# Mutating a minibinder against plantacyanin

Target, plantacyanin from the grass family (Poaceae): MAGGISRVWPVGDSAGWTFGVFRWPNYKPFEAGDVLLFHYKPGMHNVVQVGLQQYEMCELSGKATVWSSGDDHVILNRGMSYFISCMPGDCQRGMKIAVTAR

Starting binder: MSVAEIFLDYLKKYPKYIAKYYAKYYTLDEIDELIEYFKKAKGISEDDRRLMLKYLKKMKEEREKRGDGDVEDDEAVRRSFLKYLKKIAEGLQ

Structure prediction before any mutation:
């Protein structure tokens, strides 16, 4: 445990939750308890937590946790977490991230 | 929530935006085919059928404003949108 205050990470930095953000998590030292902030215009996109296979295939099968406020705060659990936008075409256009938190 | 439930909720909340945005990916004939598909769909509730027909008619109106020019050919968007509509037509439970 790093022993510190949980961090808030704005996904995509100043660009926000948008197309092509899939590389944004690279080399970032996420820790369990950190918060991902997904900022976007409500109605354009959403945030869906998925498994590895759904992430890779950009396909949602079954039920999933969805955020859609345009200013979503998601607490990271230890290990791998995967998030996409499931609006038609969004995930295929790179609106997906894979995050590893220690 | 399933993808069908998520998308139907978006159609309820943002009908004009979604109709306008996806109209650029389909021809008038293709939108007419979707309208006929939902008129005949058997798994959908009558409330959801009425909602879908209303939005597909709006989508056709938005396509008409663009004319008969080329449609956007992004296969991922086209396939994903049709897949979601098919799931809605099969019923939400």
């Amino acid at each position: 445990m790093a022993g510190g205050i949980s961090r808030v990470w704005p996904v995509g930095d100043s660009a926000g939750w948008t197309f092509g953000v899939f590389r944004w998590p690279n080399y970032k030292p996420f820790e369990a308890g950190d918060v991902l902030l997904f900022h976007y215009k409500p109605g354009m996109h959403n945030v869906v937590q998925v498994g590895l296979q759904q992430y890779e295939m950009c396909e949602l099968s079954g039920k999933a946790t969805v955020w859609s406020s345009g200013d979503d705060h998601v607490i990271l659990n230890r290990g791998m977490s995967y998030f996409i936008s499931c609006m038609p075409g969004d995930c295929q256009r790179g609106m997906k991230i894979a995050v590893t938190a220690r | 929530m399933s993808v069908a439930e998520i998308f139907l909720d978006y159609l309820k909340k943002y009908p004009k935006y979604i109709a306008k945005y996806y109209a650029k990916y389909y021809t008038l004939d293709e939108i007419d085919e979707l309208i006929e598909y939902f008129k005949k769909a058997k798994g959908i509730s009558e409330d959801d059928r009425r909602l879908m027909l209303k939005y597909l008619k709006k989508m056709k109106e938005e396509r008409e404003k663009r004319g008969d020019g080329d449609v956007e050919d992004d296969e991922a968007v086209r396939r994903s949108f049709l897949k979601y509509l098919k799931k809605i037509a099969e019923g939400l439970q």

All structures and effects on binding were predicted by computation, and none was measured.

## Round 1: F7K and Y26F

The starting design served as the first template. Binder Phe7, in helix 1, lay against target Met87 and Pro88, while the binder's loop residue Tyr26 made no lasting target contact. The takeaway for F7K with Y26F was that predicted binding deteriorated sharply, so the template stayed unchanged.

The variant could not be placed reliably on the target. Putting a charged lysine against a nonpolar patch was the likelier cause, although the mutations were not tested separately.

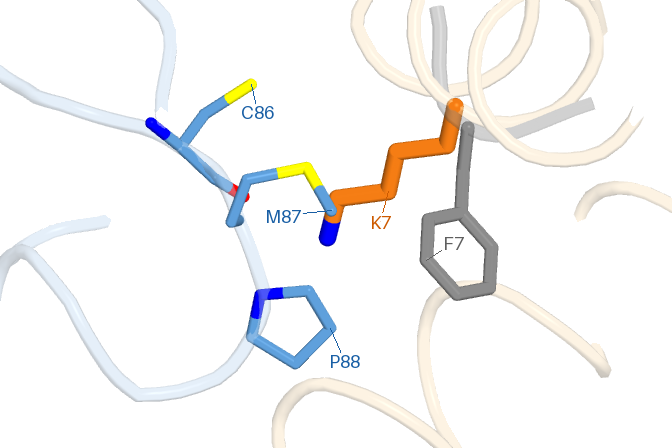
F7K near target Cys86, Met87 and Pro88, with the variant overlaid on the template's pose, the old side chain gray, the new one orange and target residues blue. These views use one predicted model apiece and draw its polar contacts as dashes; some don't hold up in repeat predictions, and the text doesn't count them.

## Round 2: Y17Q and Y84Q

Binder Tyr17, in helix 2, touched target Gly43 and Met44. Binder Tyr84, in helix 5, covered target Cys86 and Pro88 and hydrogen-bonded to the Cys86 backbone. By the model's reckoning, the variant was a stronger binder, and it became the template.

Gln17 still touched target Met44 and hydrogen-bonded to the Pro42 backbone, while Gln84 kept only the Pro88 contact. Binder Tyr10, Ile18 and Tyr21 gained contacts with target His45, Met87 and Met44, respectively. Removing the bulky rings may have let these other side chains settle closer.

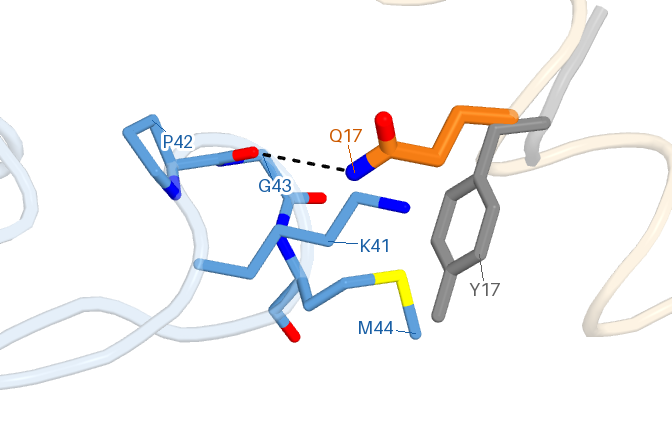
Y17Q beside target Lys41, Pro42, Gly43 and Met44.

## Round 3: I18V and F81T

Binder Ile18, in helix 2, rested on target Met87, and binder Phe81, in helix 5, on target Pro88. The variant was predicted to bind the target far worse and was set aside.

No dependable bound arrangement emerged. Both mutations removed nonpolar bulk, which could have weakened either the interface or the packing that held the binder's helices together.

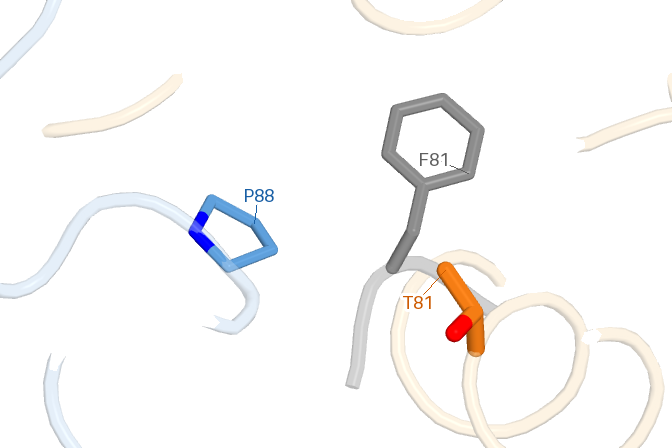
F81T near target Pro88, with the variant overlaid on the template's pose.

## Round 4: I6K and Y10H

In binder helix 1, Ile6 touched target Val66 and Cys86. Binder Tyr10 spanned target Gly43, His45, Asn46, Ser68 and Met87, and hydrogen-bonded to the His45 backbone. This variant was one to drop, with much weaker computed binding.

Its position on the target was too uncertain to assign contacts. Lysine probably suited the nonpolar surroundings of position 6 poorly, and the smaller, more polar histidine may have added to the loss.

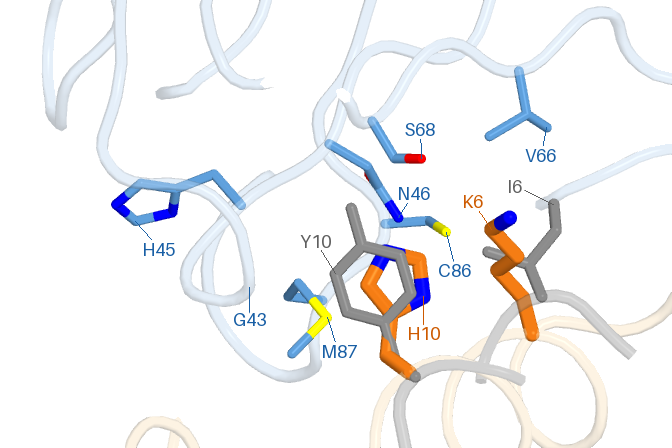
I6K and Y10H with target Gly43, His45, Val66, Cys86 and Met87.

## Round 5: V3Q and Y10M

Binder Val3, in helix 1, touched target Leu60, and binder Tyr10 still held its broad patch around target His45 and Met87. The model indicated improved binding for V3Q with Y10M, and both entered the template.

Gln3 stayed on target Leu60 and also reached Cys86, hydrogen-bonding to its backbone. Met10 touched only target Gly43 and Met87. Binder Met1 lost its backbone hydrogen bond to target Ala64, and binder Phe81 left target Pro88. Glutamine's longer reach and polar tip, or methionine's flexible fit, may have outweighed these losses.

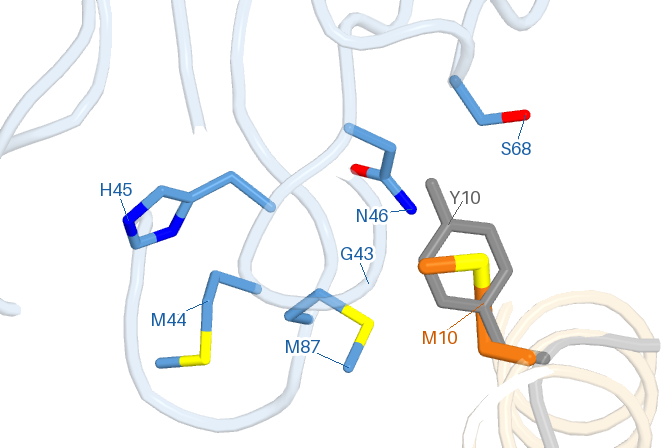
Y10M with target Gly43, His45, Asn46, Ser68 and Met87.

## Round 6: Y21K and A76T

Binder Tyr21, in helix 2, leaned on target Met44 and hydrogen-bonded to target Arg93. Binder Ala76, in helix 5, touched target Gln92. The pair appeared to improve modelled binding and was carried into the template.

Lys21 formed a salt bridge with target Asp90, stayed against Met44 and hydrogen-bonded to its backbone. Thr76 remained on target Gln92. Binder Met10 and Tyr14 reached target Ser68, and binder Gln17 moved its hydrogen bond from target Pro42 to Lys41, while binder Ser80 lost one to the target Gly89 backbone. The new charge pair was a plausible source of the gain, though Y21K was not isolated.

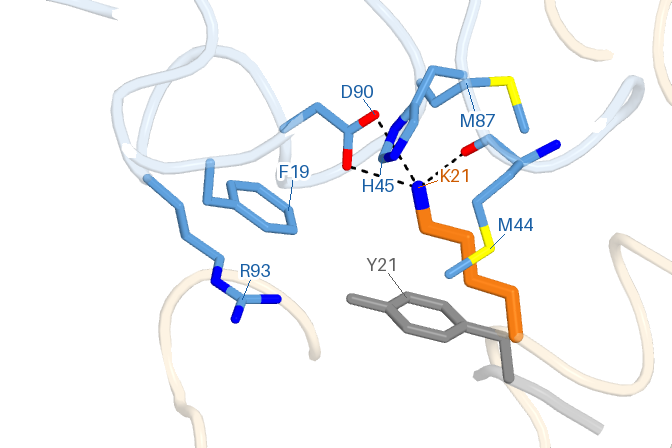
Y21K with target Met44, His45, Met87, Asp90 and Arg93.

## Round 7: F7I and I18L

Binder Phe7 and Ile18 both met target Met87, with Phe7 also covering target Pro88. The takeaway for F7I with I18L was that predicted binding deteriorated, and neither was kept.

Both new side chains retained the same partners, but binder Met10 and Tyr14 lost target Ser68, and the hydrogen bond from binder Gln17 returned to target Pro42. Side-chain shape therefore seemed to matter here along with nonpolar character.

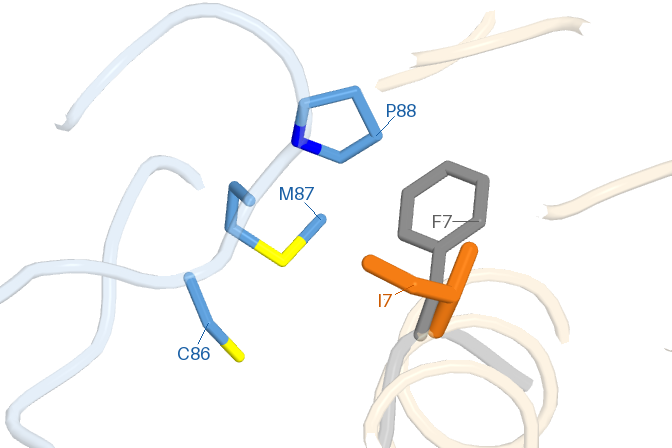
F7I beside target Cys86, Met87 and Pro88.

## Round 8: Y22L and Y25Q

In binder helix 2, Tyr22 sat against target Pro88 and hydrogen-bonded to its backbone, while Tyr25 hydrogen-bonded to target Arg93. By the model's reckoning, this was a much weaker binder than the template, which was retained.

Leu22 touched target Pro88 without the hydrogen bond, and Gln25 bonded to that backbone instead of Arg93. Despite some gains elsewhere, binder Gln3 lost target Cys86 and binder Phe7 lost target Met87, suggesting that the shorter side chains altered how the whole binder sat.

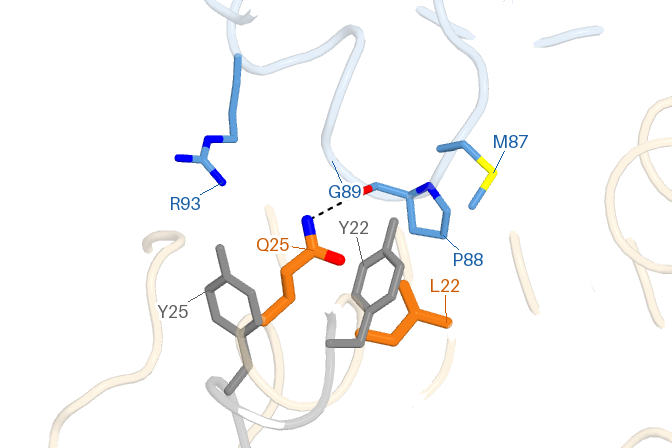
Y22L and Y25Q with target Met87, Pro88, Gly89 and Arg93.

## Round 9: I18W and V77Q

Binder Ile18 contacted target Met87, and binder Val77, in helix 5, lay along target Arg93. The variant was predicted to bind far worse and was discarded.

Trp18 reached target Gly43, Met44 and Met87 and hydrogen-bonded to the Gly43 backbone, whereas Gln77 only grazed the target. Binder Phe7 lost target Met87, and binder Met10 and Tyr14 lost target Ser68. The large indole may have won its contacts by displacing its neighbors.

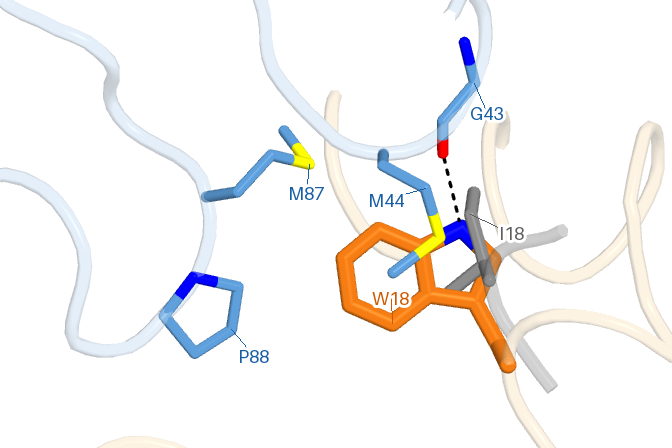
I18W with target Gly43, Met44, Met87 and Pro88.

## Round 10: M10E and Q17E

Binder Met10 touched target Gly43, Ser68 and Met87. Binder Gln17 lay against target Lys41, Gly43 and Met44, hydrogen-bonding to Lys41. The variant brought no clear gain or loss in predicted binding, so the template stood.

Glu10 kept target Met87 and hydrogen-bonded to Asn46, while Glu17 kept target Gly43 and formed a salt bridge with Lys41. These polar interactions may have roughly repaid the lost packing.

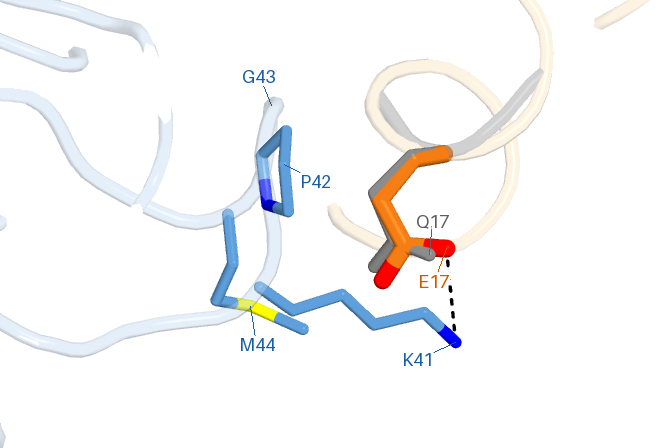
Q17E beside target Lys41, Pro42, Gly43 and Met44.

## Round 11: M1K and F7Y

The binder's terminal Met1 only brushed target Leu60 and Gly62, while binder Phe7 covered target Met87 and Pro88. The model indicated impaired binding, and the pair was left out.

Lys1 hardly met the target, Tyr7 kept the same partners, and binder Gln17 lost its hydrogen bond to target Lys41. The contacts explained little, though burying an unpaired hydroxyl could have carried a cost.

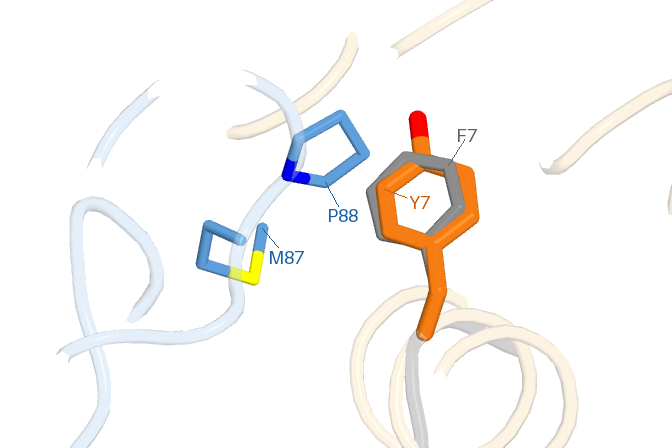
F7Y beside target Met87 and Pro88.

## Round 12: I6P and I18V

Binder Ile6 rested on target Val66 and Cys86, and binder Ile18 on target Met87. The mutations appeared to impair modelled binding and were not adopted.

Both positions kept their partners, and Pro6 added target Leu60, but binder Gln3 lost its hold on target Leu60 and Cys86. Proline lacks a backbone amide hydrogen and may have distorted the start of helix 1.

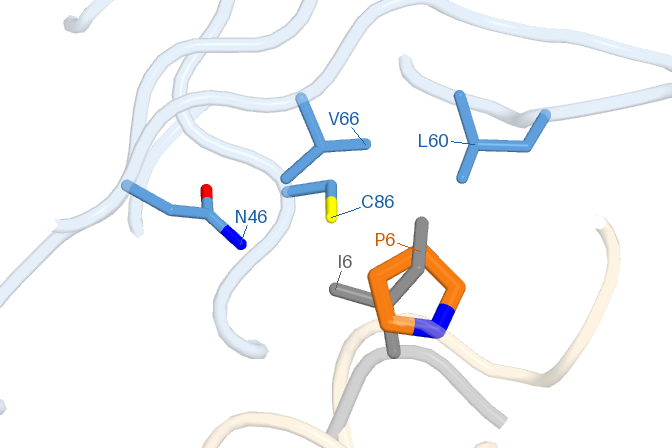
I6P with target Asn46, Leu60, Val66 and Cys86.

## Round 13: Q3F and I6A

Binder Gln3 touched target Leu60 and Cys86 and hydrogen-bonded to the latter's backbone. Binder Ile6 met target Val66 and Cys86. The variant was expected to bind worse, leaving the template in place.

Phe3 spread over target Val48, Val50, Leu60, Ser61, Gly62, Ala64 and Cys86, but could not supply the hydrogen bond. Ala6 kept only target Val66, and contacts with target Ser68 disappeared. The wider footprint apparently did not make up for these losses.

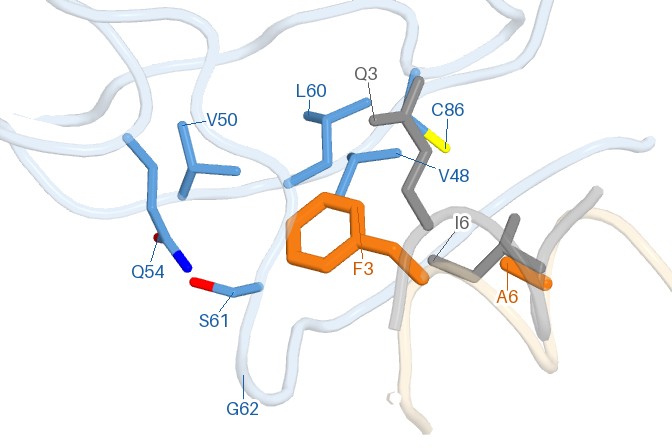
Q3F and I6A with target Val48, Val50, Leu60, Gly62 and Cys86.

## Round 14: Y22L and D74Q

Binder Tyr22 held target Pro88 through packing and a hydrogen bond, and the binder's loop residue Asp74 formed a salt bridge with target Arg93. The takeaway was a large deterioration in predicted binding, and the variant was dropped.

Leu22 and Gln74 scarcely reached those partners. Losing the ring at one site and the negative charge at the other probably loosened this side of the interface.

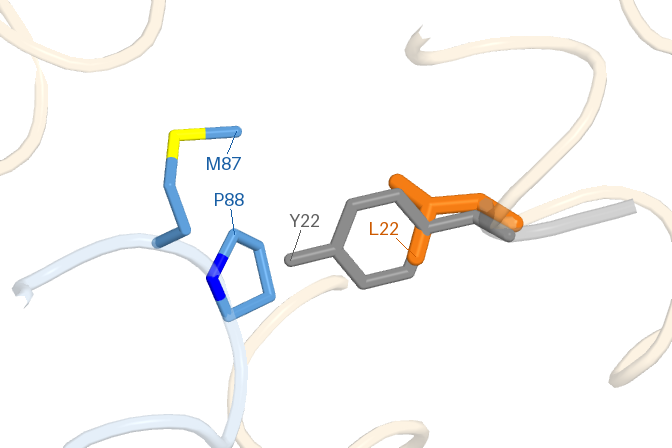
Y22L beside target Met87 and Pro88.

## Round 15: K13R and Y22F

Binder Lys13, in helix 1, skimmed target Ser68, while binder Tyr22 engaged both the ring and backbone of target Pro88. By the model's reckoning, the variant was a weaker binder than the template and did not replace it.

Arg13 gained a hydrogen bond to target Ser68. Phe22 stayed against target Pro88 without bonding to it, and binder Tyr25 lost its bond to target Arg93, among other changes. This suggested a role for the Tyr22 hydroxyl, although K13R could have contributed.

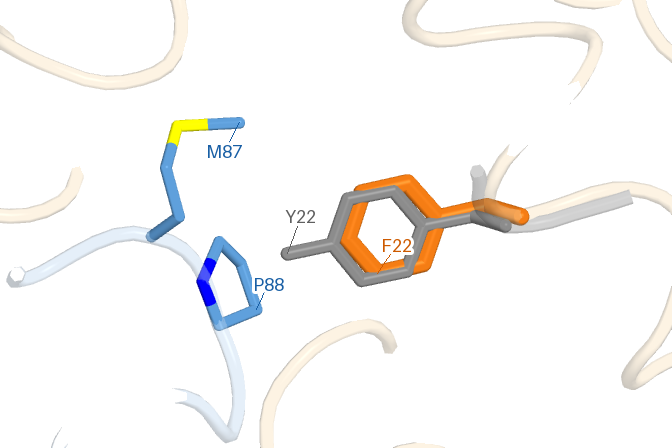
Y22F beside target Met87 and Pro88.

## Round 16: M1S and Y22D

Binder Met1 lay loosely near target Leu60 and Gly62, and binder Tyr22 sat on target Pro88. The variant was computed to bind far worse and was rejected.

Neither new residue kept a stable target contact, and binder Gln17 lost its bond to target Lys41 and its packing against Gly43 and Met44. Short, charged aspartate was probably a poor partner for a proline ring and a backbone carbonyl.

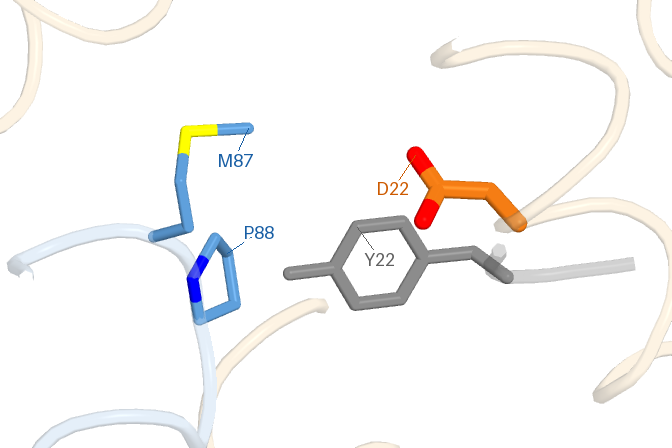
Y22D with target Met87 and Pro88.

## Round 17: Y22Q and S80M

Binder Tyr22 and Ser80, the latter in helix 5, both touched target Pro88. This variant was one to drop, with far poorer predicted binding.

Gln22 made only glancing contact with target Pro88, while Met80 reached both Pro88 and Gln92. Binder Tyr25 and Val77 lost target Arg93, and binder Lys21 lost its bond to the target Met44 backbone. Glutamine seemed unable to replace the aromatic ring, and methionine may have crowded the site.

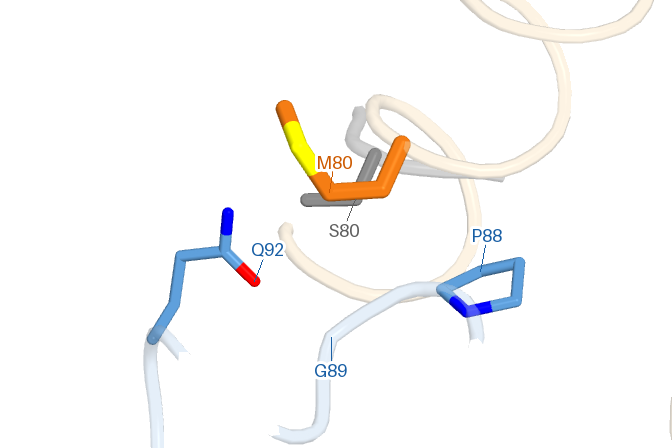
S80M with target Pro88, Gly89 and Gln92.

## The final design and what the predictions favor

The best design was the template from round 6, carrying V3Q, Y10M, Y17Q, Y21K, A76T and Y84Q. It was predicted to bind far better than the starting design, with a confidently modelled interface.

Final binder: MSQAEIFLDMLKKYPKQIAKKYAKYYTLDEIDELIEYFKKAKGISEDDRRLMLKYLKKMKEEREKRGDGDVEDDETVRRSFLKQLKKIAEGLQ

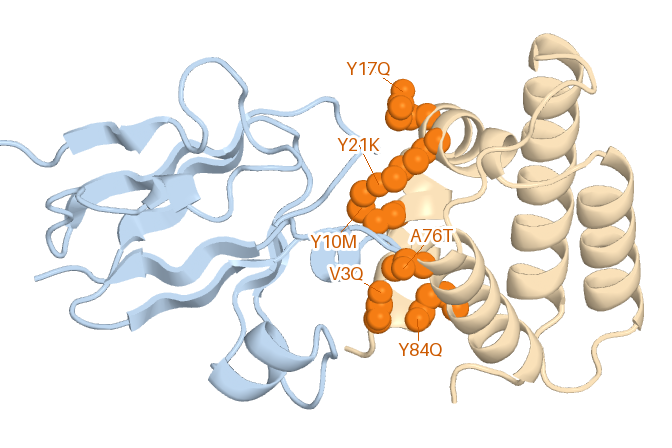
The final complex, with the target pale blue, the binder pale orange and side chains that differ from the start as orange spheres.

Because mutations came in pairs, preferences at single positions remain inferences. The predictions favor nonpolar cover over target Val66, Cys86, Met87 and Pro88, supplied by binder Ile6, Phe7, Met10 and Ile18. They also favor tyrosine at binder position 22, where it both packs and hydrogen-bonds to target Pro88. Every variant that replaced it fared worse, with the phenylalanine variant losing least.

Around this center, the predictions favor polar side chains with matching partners: binder Gln3 for the target Cys86 backbone, Gln17 for target Lys41, Lys21 for target Asp90, and Tyr25 and Asp74 for target Arg93. Tyrosine is dispensable at binder positions 10, 17, 21 and 84, and glutamates are tolerated together at 10 and 17. The predictions argue against lysine at binder positions 6 or 7, proline or alanine at 6, reshaping Phe7 or Ile18, and adding bulk that gains contacts at the expense of existing ones.